Interviewer: A tryptophan sits among charged residues on the surface we want to cover. The target is a ClbS/DfsB family four-helix bundle protein from bacteria, and its sequence, possibly one domain of the whole, is: MTIDIHERRAILQEIQSAWVELRNALRNLTEHEIVETGSWGAYSFKDMMAHIATWERLLMQRIQALEEGREPPTIDDIDAFNEEDIQRNQNLSLREVWDRFLETHEKLIELLERTPVLTRELVAADTYEHYREHLQDILEYEKRRSPSRRLKKE
The starting binder, an 87-residue minibinder, is: LRDLLGKDVQIVLLQNDEKVTLTLIFWGEGSVQFMMVDFLFERKDVDKLGAETKEEITDALLELEKEKILEAFEAFKKGDRKNITFN
How does that binder meet the tryptophan, W98?

Designer: With its own W27, F34 and M36, which lie against W98. Charge pairs surround them: the binder's D8 with the target's R95, D38 with R23 and R27, and K54 with E106 and E110. Everything here, structures and outcomes alike, is a model's prediction, and no experiment has tested it.

Interviewer: Start with the triple mutant D8Y+Q10L+D38Q. Two acids and a glutamine change together. What happens?

Designer: The combination is computed to be unfavorable against the starting design. Before the change, D8 pairs with R95, Q10 hydrogen-bonds to D99, and D38 bridges R23 and R27. The model doesn't settle on a placement for the mutant, so its new contacts can't be read. A likely factor is the loss of two negative charges facing arginines, but the three mutations aren't separated. The starting design remains the current lead.

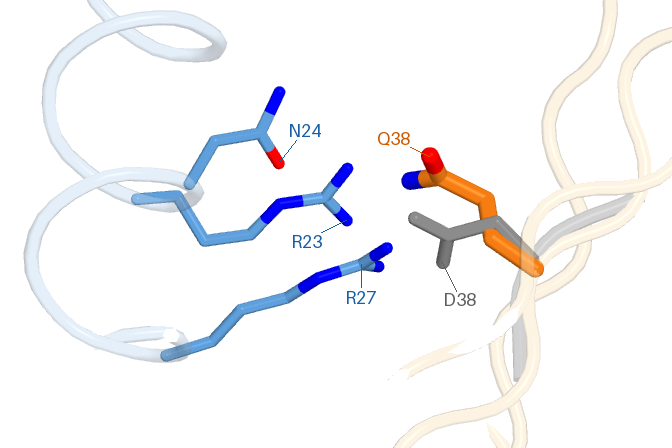
D38Q laid onto the starting design's pose, with the old side chain in gray, the new one in orange and the target's R23, N24 and R27 in blue. Each close-up shows one of several predicted models, with close polar atoms joined by dashes; the description keeps to bonds found in a majority of the models.

Interviewer: Next, Q10P alone, on the first strand. What does proline do there?

Designer: Predicted binding is unchanged. Q10 gives up its hydrogen bond to D99, and P10 only grazes that residue. Nearby, the K7 and D8 contacts with R95 disappear, while V12 reaches E106 and the backbone of L13 hydrogen-bonds to E106. The gains may offset the losses. The lead stays as it is, with Q10.

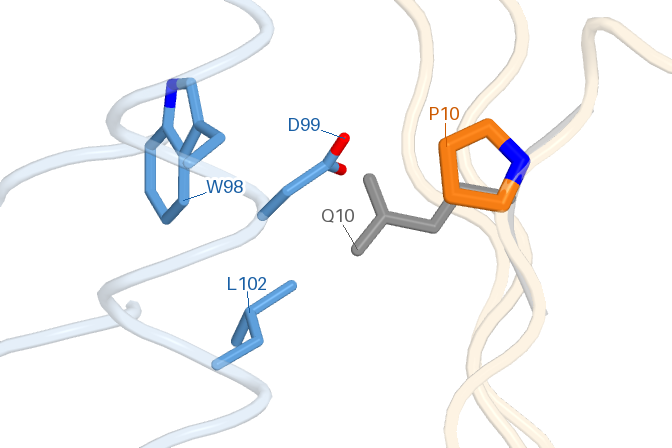
Q10P beside the target's W98, D99 and L102.

Interviewer: Now S31D, in a loop next to R95. The serine already hydrogen-bonds to that arginine. Does an acid do better or worse?

Designer: Predicted binding is much stronger, and S31D becomes the current lead. D31 still rests against R95, but a salt bridge replaces the serine's hydrogen bond. The probable reason is simple: a negative charge now faces a positive one. M36 also picks up contact with R23. As this is a single mutation, the gain belongs to S31D.

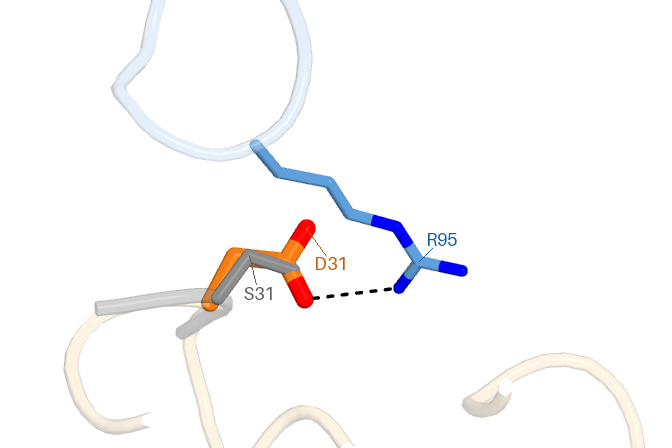
S31D facing the target's R95.

Interviewer: On that lead, take D17Q+I25Y+V32L. What becomes of the three contacts?

Designer: Computed binding goes down sharply. In the lead, D17 forms a salt bridge with R9, though it also sits near the like-charged E113. I25 lies against W98 and L102, and V32 just brushes E31 and L94. No reliable placement emerges for the mutant, so the fate of each contact is unknown. Losing the charge that faces R9 may contribute, but the blame can't be divided. The lead is kept.

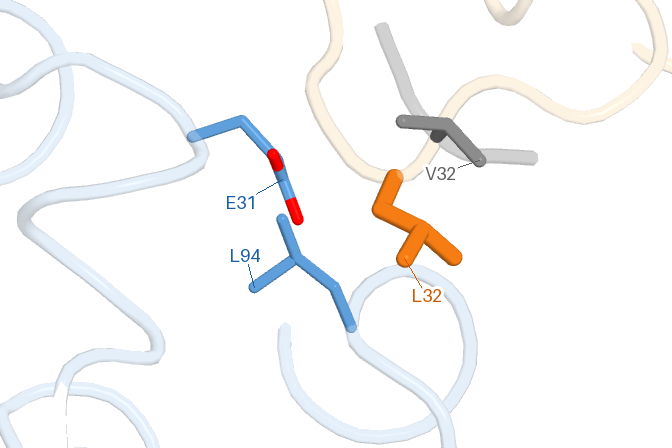
V32L laid onto the earlier design's pose, near the target's E31 and L94.

Interviewer: N83 is in a loop, and its side chain hydrogen-bonds to the backbone of R27. What if it becomes lysine, N83K?

Designer: That single mutation is computed to be unfavorable. K83 still lies along R27 but loses the hydrogen bond. It also brings a positive charge up to an arginine, which plausibly adds to the cost. L14 gains contact with Q16, evidently not enough to compensate. N83 stays in the lead.

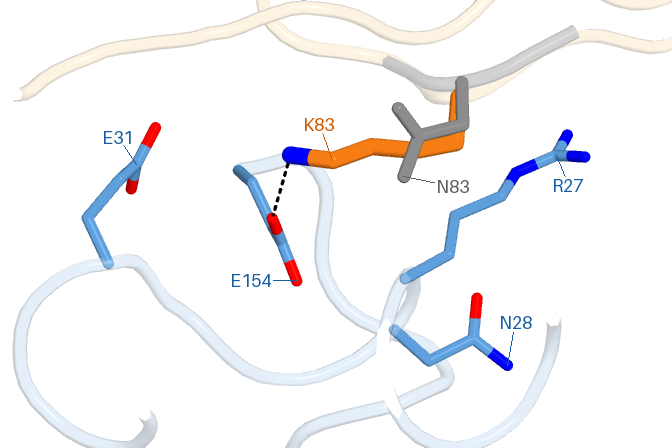
N83K with the target's R27, N28, E31 and E154.

Interviewer: The same lysine comes back in V9M+D17L+N83K. How does this triple compare with the lead?

Designer: Predicted binding is far weaker. K83 touches R27 and N28, again without the asparagine's hydrogen bond. V9 had only a slight contact with R95, and M9 holds none consistently. L17 has no lasting contact either, so the D17 salt bridge with R9 is gone. Contacts from Q10, L14 and N16 vanish too. N83K is already unfavorable alone. An uncharged leucine in place of the acid facing R9 may deepen the loss, though V9M is not ruled out. The lead doesn't change.

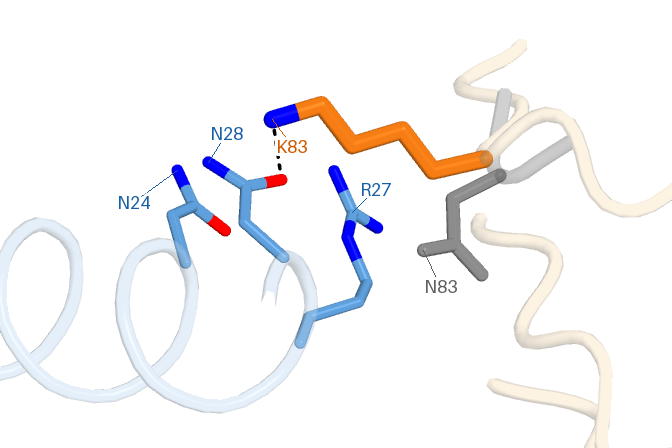
N83K, from the triple mutant, near the target's N24, R27 and N28.

Interviewer: Then L14Q+Q33E+F34Y. One greasy residue turns polar, a loop residue turns acidic, and a phenylalanine gains a hydroxyl. What follows?

Designer: Predicted binding is improved, and all three mutations enter the current lead. Y34 keeps its place against L94 and W98, and its backbone now hydrogen-bonds to E31 and K153. N83 also meets K153. Q14 trades contacts with H105 and I109 for one with W19, while keeping E106. E33 merely skims E31. There are losses as well, at E18, I25 and M36. The new contacts around K153 may explain the gain, but no single mutation can claim it.

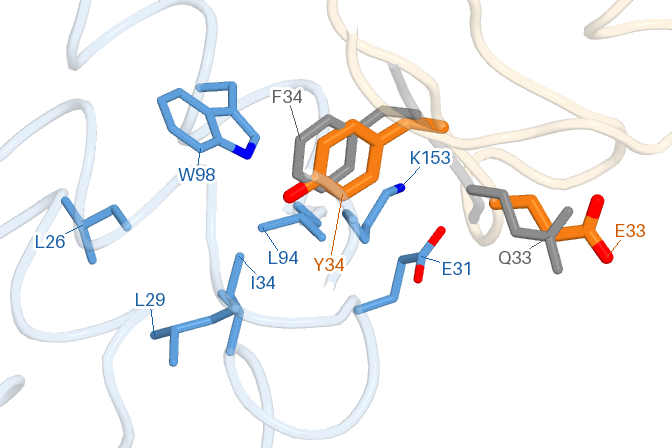
F34Y and Q33E with the target's L26, L29, E31, I34, L94, W98 and K153.

Interviewer: E33 has so little contact. Does trimming it to alanine, E33A, matter?

Designer: It does: computed binding goes down. A33 skims E31 much as E33 did, so the direct contact doesn't explain the result. What changes is next door, where Y34 and N83 lose their contacts with K153. Why a mutation at 33 would disturb them isn't clear from the model. E33 remains.

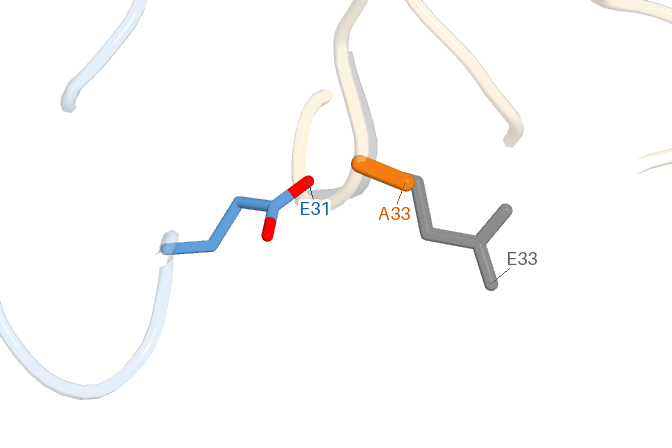
E33A beside the target's E31.

Interviewer: V12Y+L64K+R81T covers a strand, a helix and a loop. V12 rests on L102. What does the trio do?

Designer: The trio is computed to be favorable and becomes the current lead. Y12 still rests on L102 and adds a hydrogen bond to D99, taking over as Q10 lets go of that residue. Tyrosine suits such a mixed spot, plausibly because it offers both a ring and a polar hydroxyl. Position 64 touches nothing on the target before or after, and R81 had only a faint contact with K153, which T81 loses. Y12 shows the clearest new contacts, but its share of the gain isn't isolated.

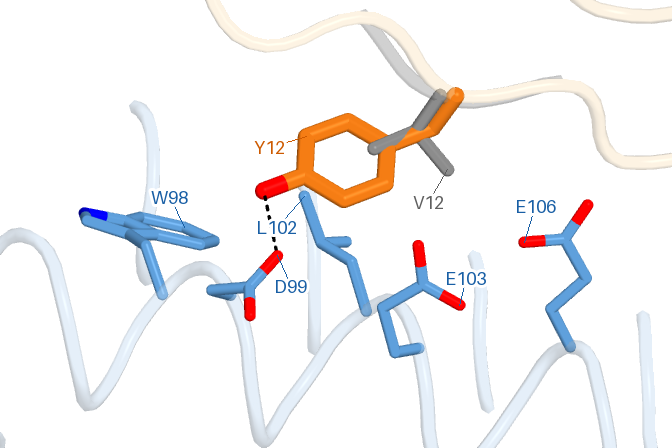
V12Y with the target's W98, D99, L102, E103 and E106.

Interviewer: I84 sits on the last strand, with its backbone hydrogen-bonded to R27. What about a bulkier side chain, I84F?

Designer: Predicted binding is reduced. The backbone hydrogen bond to R27 survives, and no other contact with the target is seen to change. The contacts therefore leave the result unexplained. Isoleucine stays in the lead.

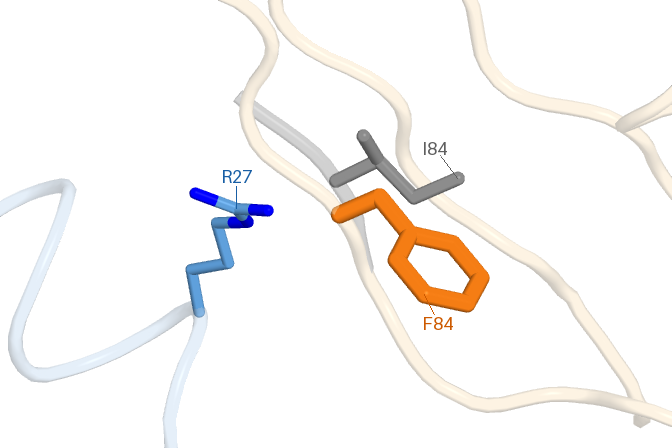
I84F beside the target's R27.

Interviewer: Consider M36Y+K54E+N83S. K54 faces two target glutamates, E106 and E110. What does the combination do?

Designer: Computed binding falls a long way. E54 replaces a salt bridge with a negative charge near two others, so repulsion is a reasonable suspect. Y36 keeps R27 and W98 and adds R23. S83 keeps the hydrogen bond to the backbone of R27 but loses K153. Q10 gains contact with R95, while hydrogen bonds from T23, Y34 and I84 are lost. The three effects can't be separated, and the lead stands.

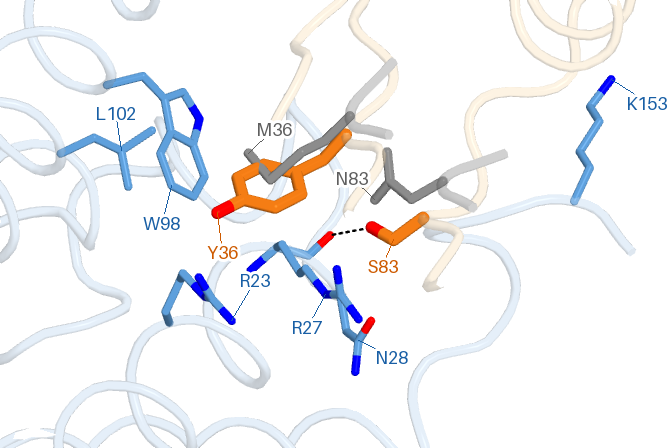
M36Y and N83S with the target's R23, R27, N28, W98, L102 and K153.

Interviewer: Back to position 33, now with leucine: E33L. Does losing the charge matter?

Designer: Predicted binding is about the same. L33 skims E31 just as E33 does. An acid is apparently not required here, so the cost of alanine can't be put down to lost charge alone. The lead keeps E33.

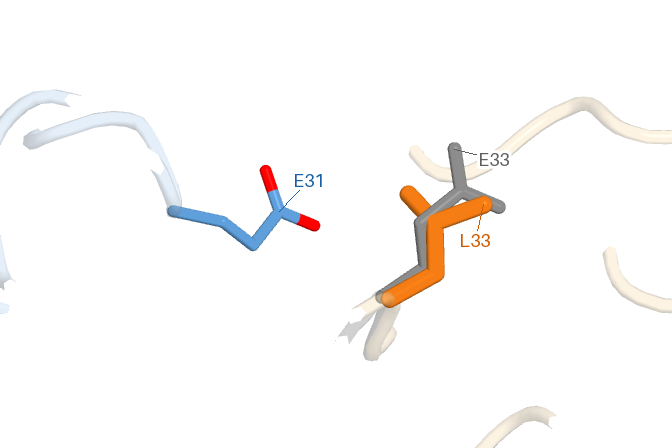
E33L beside the target's E31.

Interviewer: D17E keeps the charge and lengthens the side chain. Does R9 notice?

Designer: Hardly, as computed binding stays level. E17 lies against R9 and holds the salt bridge, just as D17 does. The shared negative charge probably accounts for that. D17 is retained.

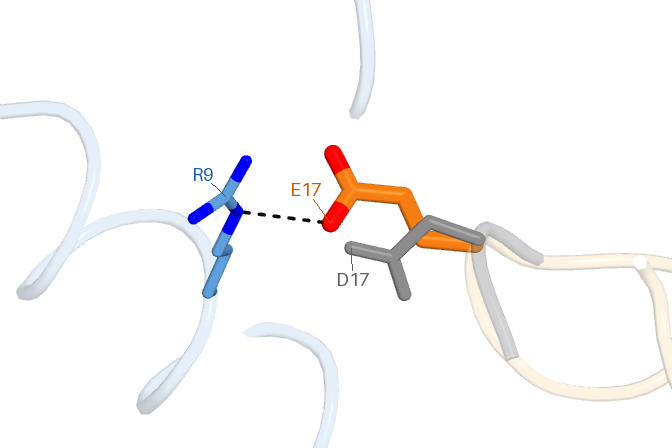
D17E facing the target's R9.

Interviewer: Y12P+Q15L+N83S puts proline where the tyrosine sits. What is the result?

Designer: Predicted binding is much weaker. In the lead, Y12 reaches D99 and L102, Q15 lightly touches Q16, I109 and E113, and N83 holds R27 and K153. The model finds no dependable placement for the mutant, so nothing can be said about replacement contacts. Proline can't offer tyrosine's ring or hydroxyl, a possible part of the loss. The lead is unchanged.

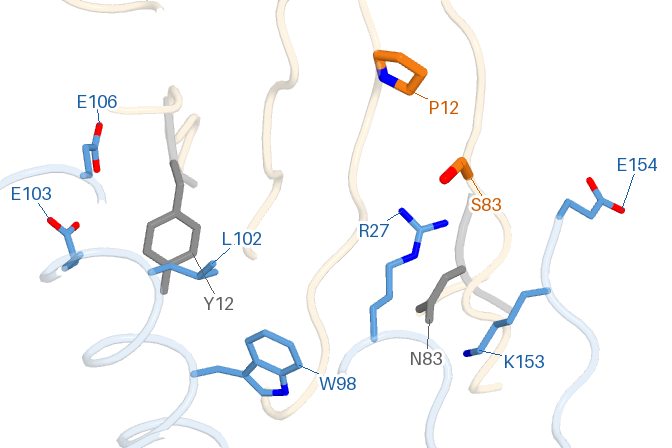
Y12P and N83S laid onto the earlier design's pose, with the target's R27, W98, L102, E103, E106, K153 and E154.

Interviewer: And K7H+Q10M+L13Y, three changes near the first strand?

Designer: No real change in predicted binding. H7 loses the backbone hydrogen bond to R95, and I25 loses W98. M10 rests more firmly on D99, while Y13 grazes E106 as L13 did. Gains and losses may cancel. The lead is not replaced.

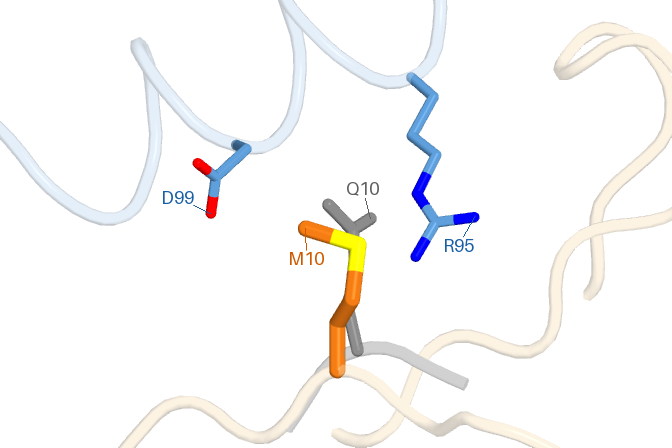
Q10M with the target's R95 and D99.

Interviewer: Which design is best overall, then?

Designer: The one carrying S31D, L14Q, Q33E, F34Y, V12Y, L64K and R81T. Its predicted binding is far stronger than the starting design's, and its sequence is: LRDLLGKDVQIYLQQNDEKVTLTLIFWGEGDVEYMMVDFLFERKDVDKLGAETKEEITDALLEKEKEKILEAFEAFKKGDTKNITFN

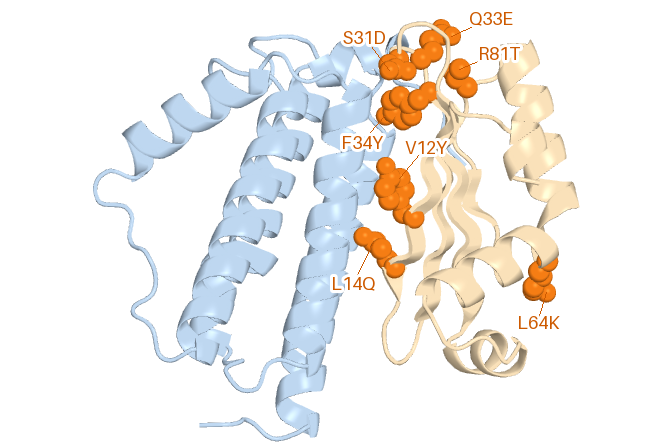
The whole final complex, with the target in pale blue, the binder in pale orange and the side chains that differ from the start as orange spheres.

Interviewer: What does this target want from a binder?

Designer: The predictions favor a greasy, largely aromatic center around W98: W27, Y34 and M36, with I25 beside them. Around it, they favor acids facing arginines. D31 against R95 is the best-supported case, because S31D is tested alone. At 17, aspartate and glutamate do equally well against R9, while glutamine and leucine appear only in groups that fare far worse. D38 faces R23 and R27, and its loss is tested only in a group. K54 suits E106 and E110, and an acid there is best avoided, though that too rests on a group.

Asparagine is favored at 83: lysine alone is worse, and serine appears only in losing groups. Tyrosine at 12 can serve both L102 and D99, but its support also comes from combinations. Position 10 is tolerant, since proline alone changes nothing. At 33, leucine matches glutamate but alanine doesn't, and at 84 isoleucine is preferred to phenylalanine, both for reasons the contacts don't reveal.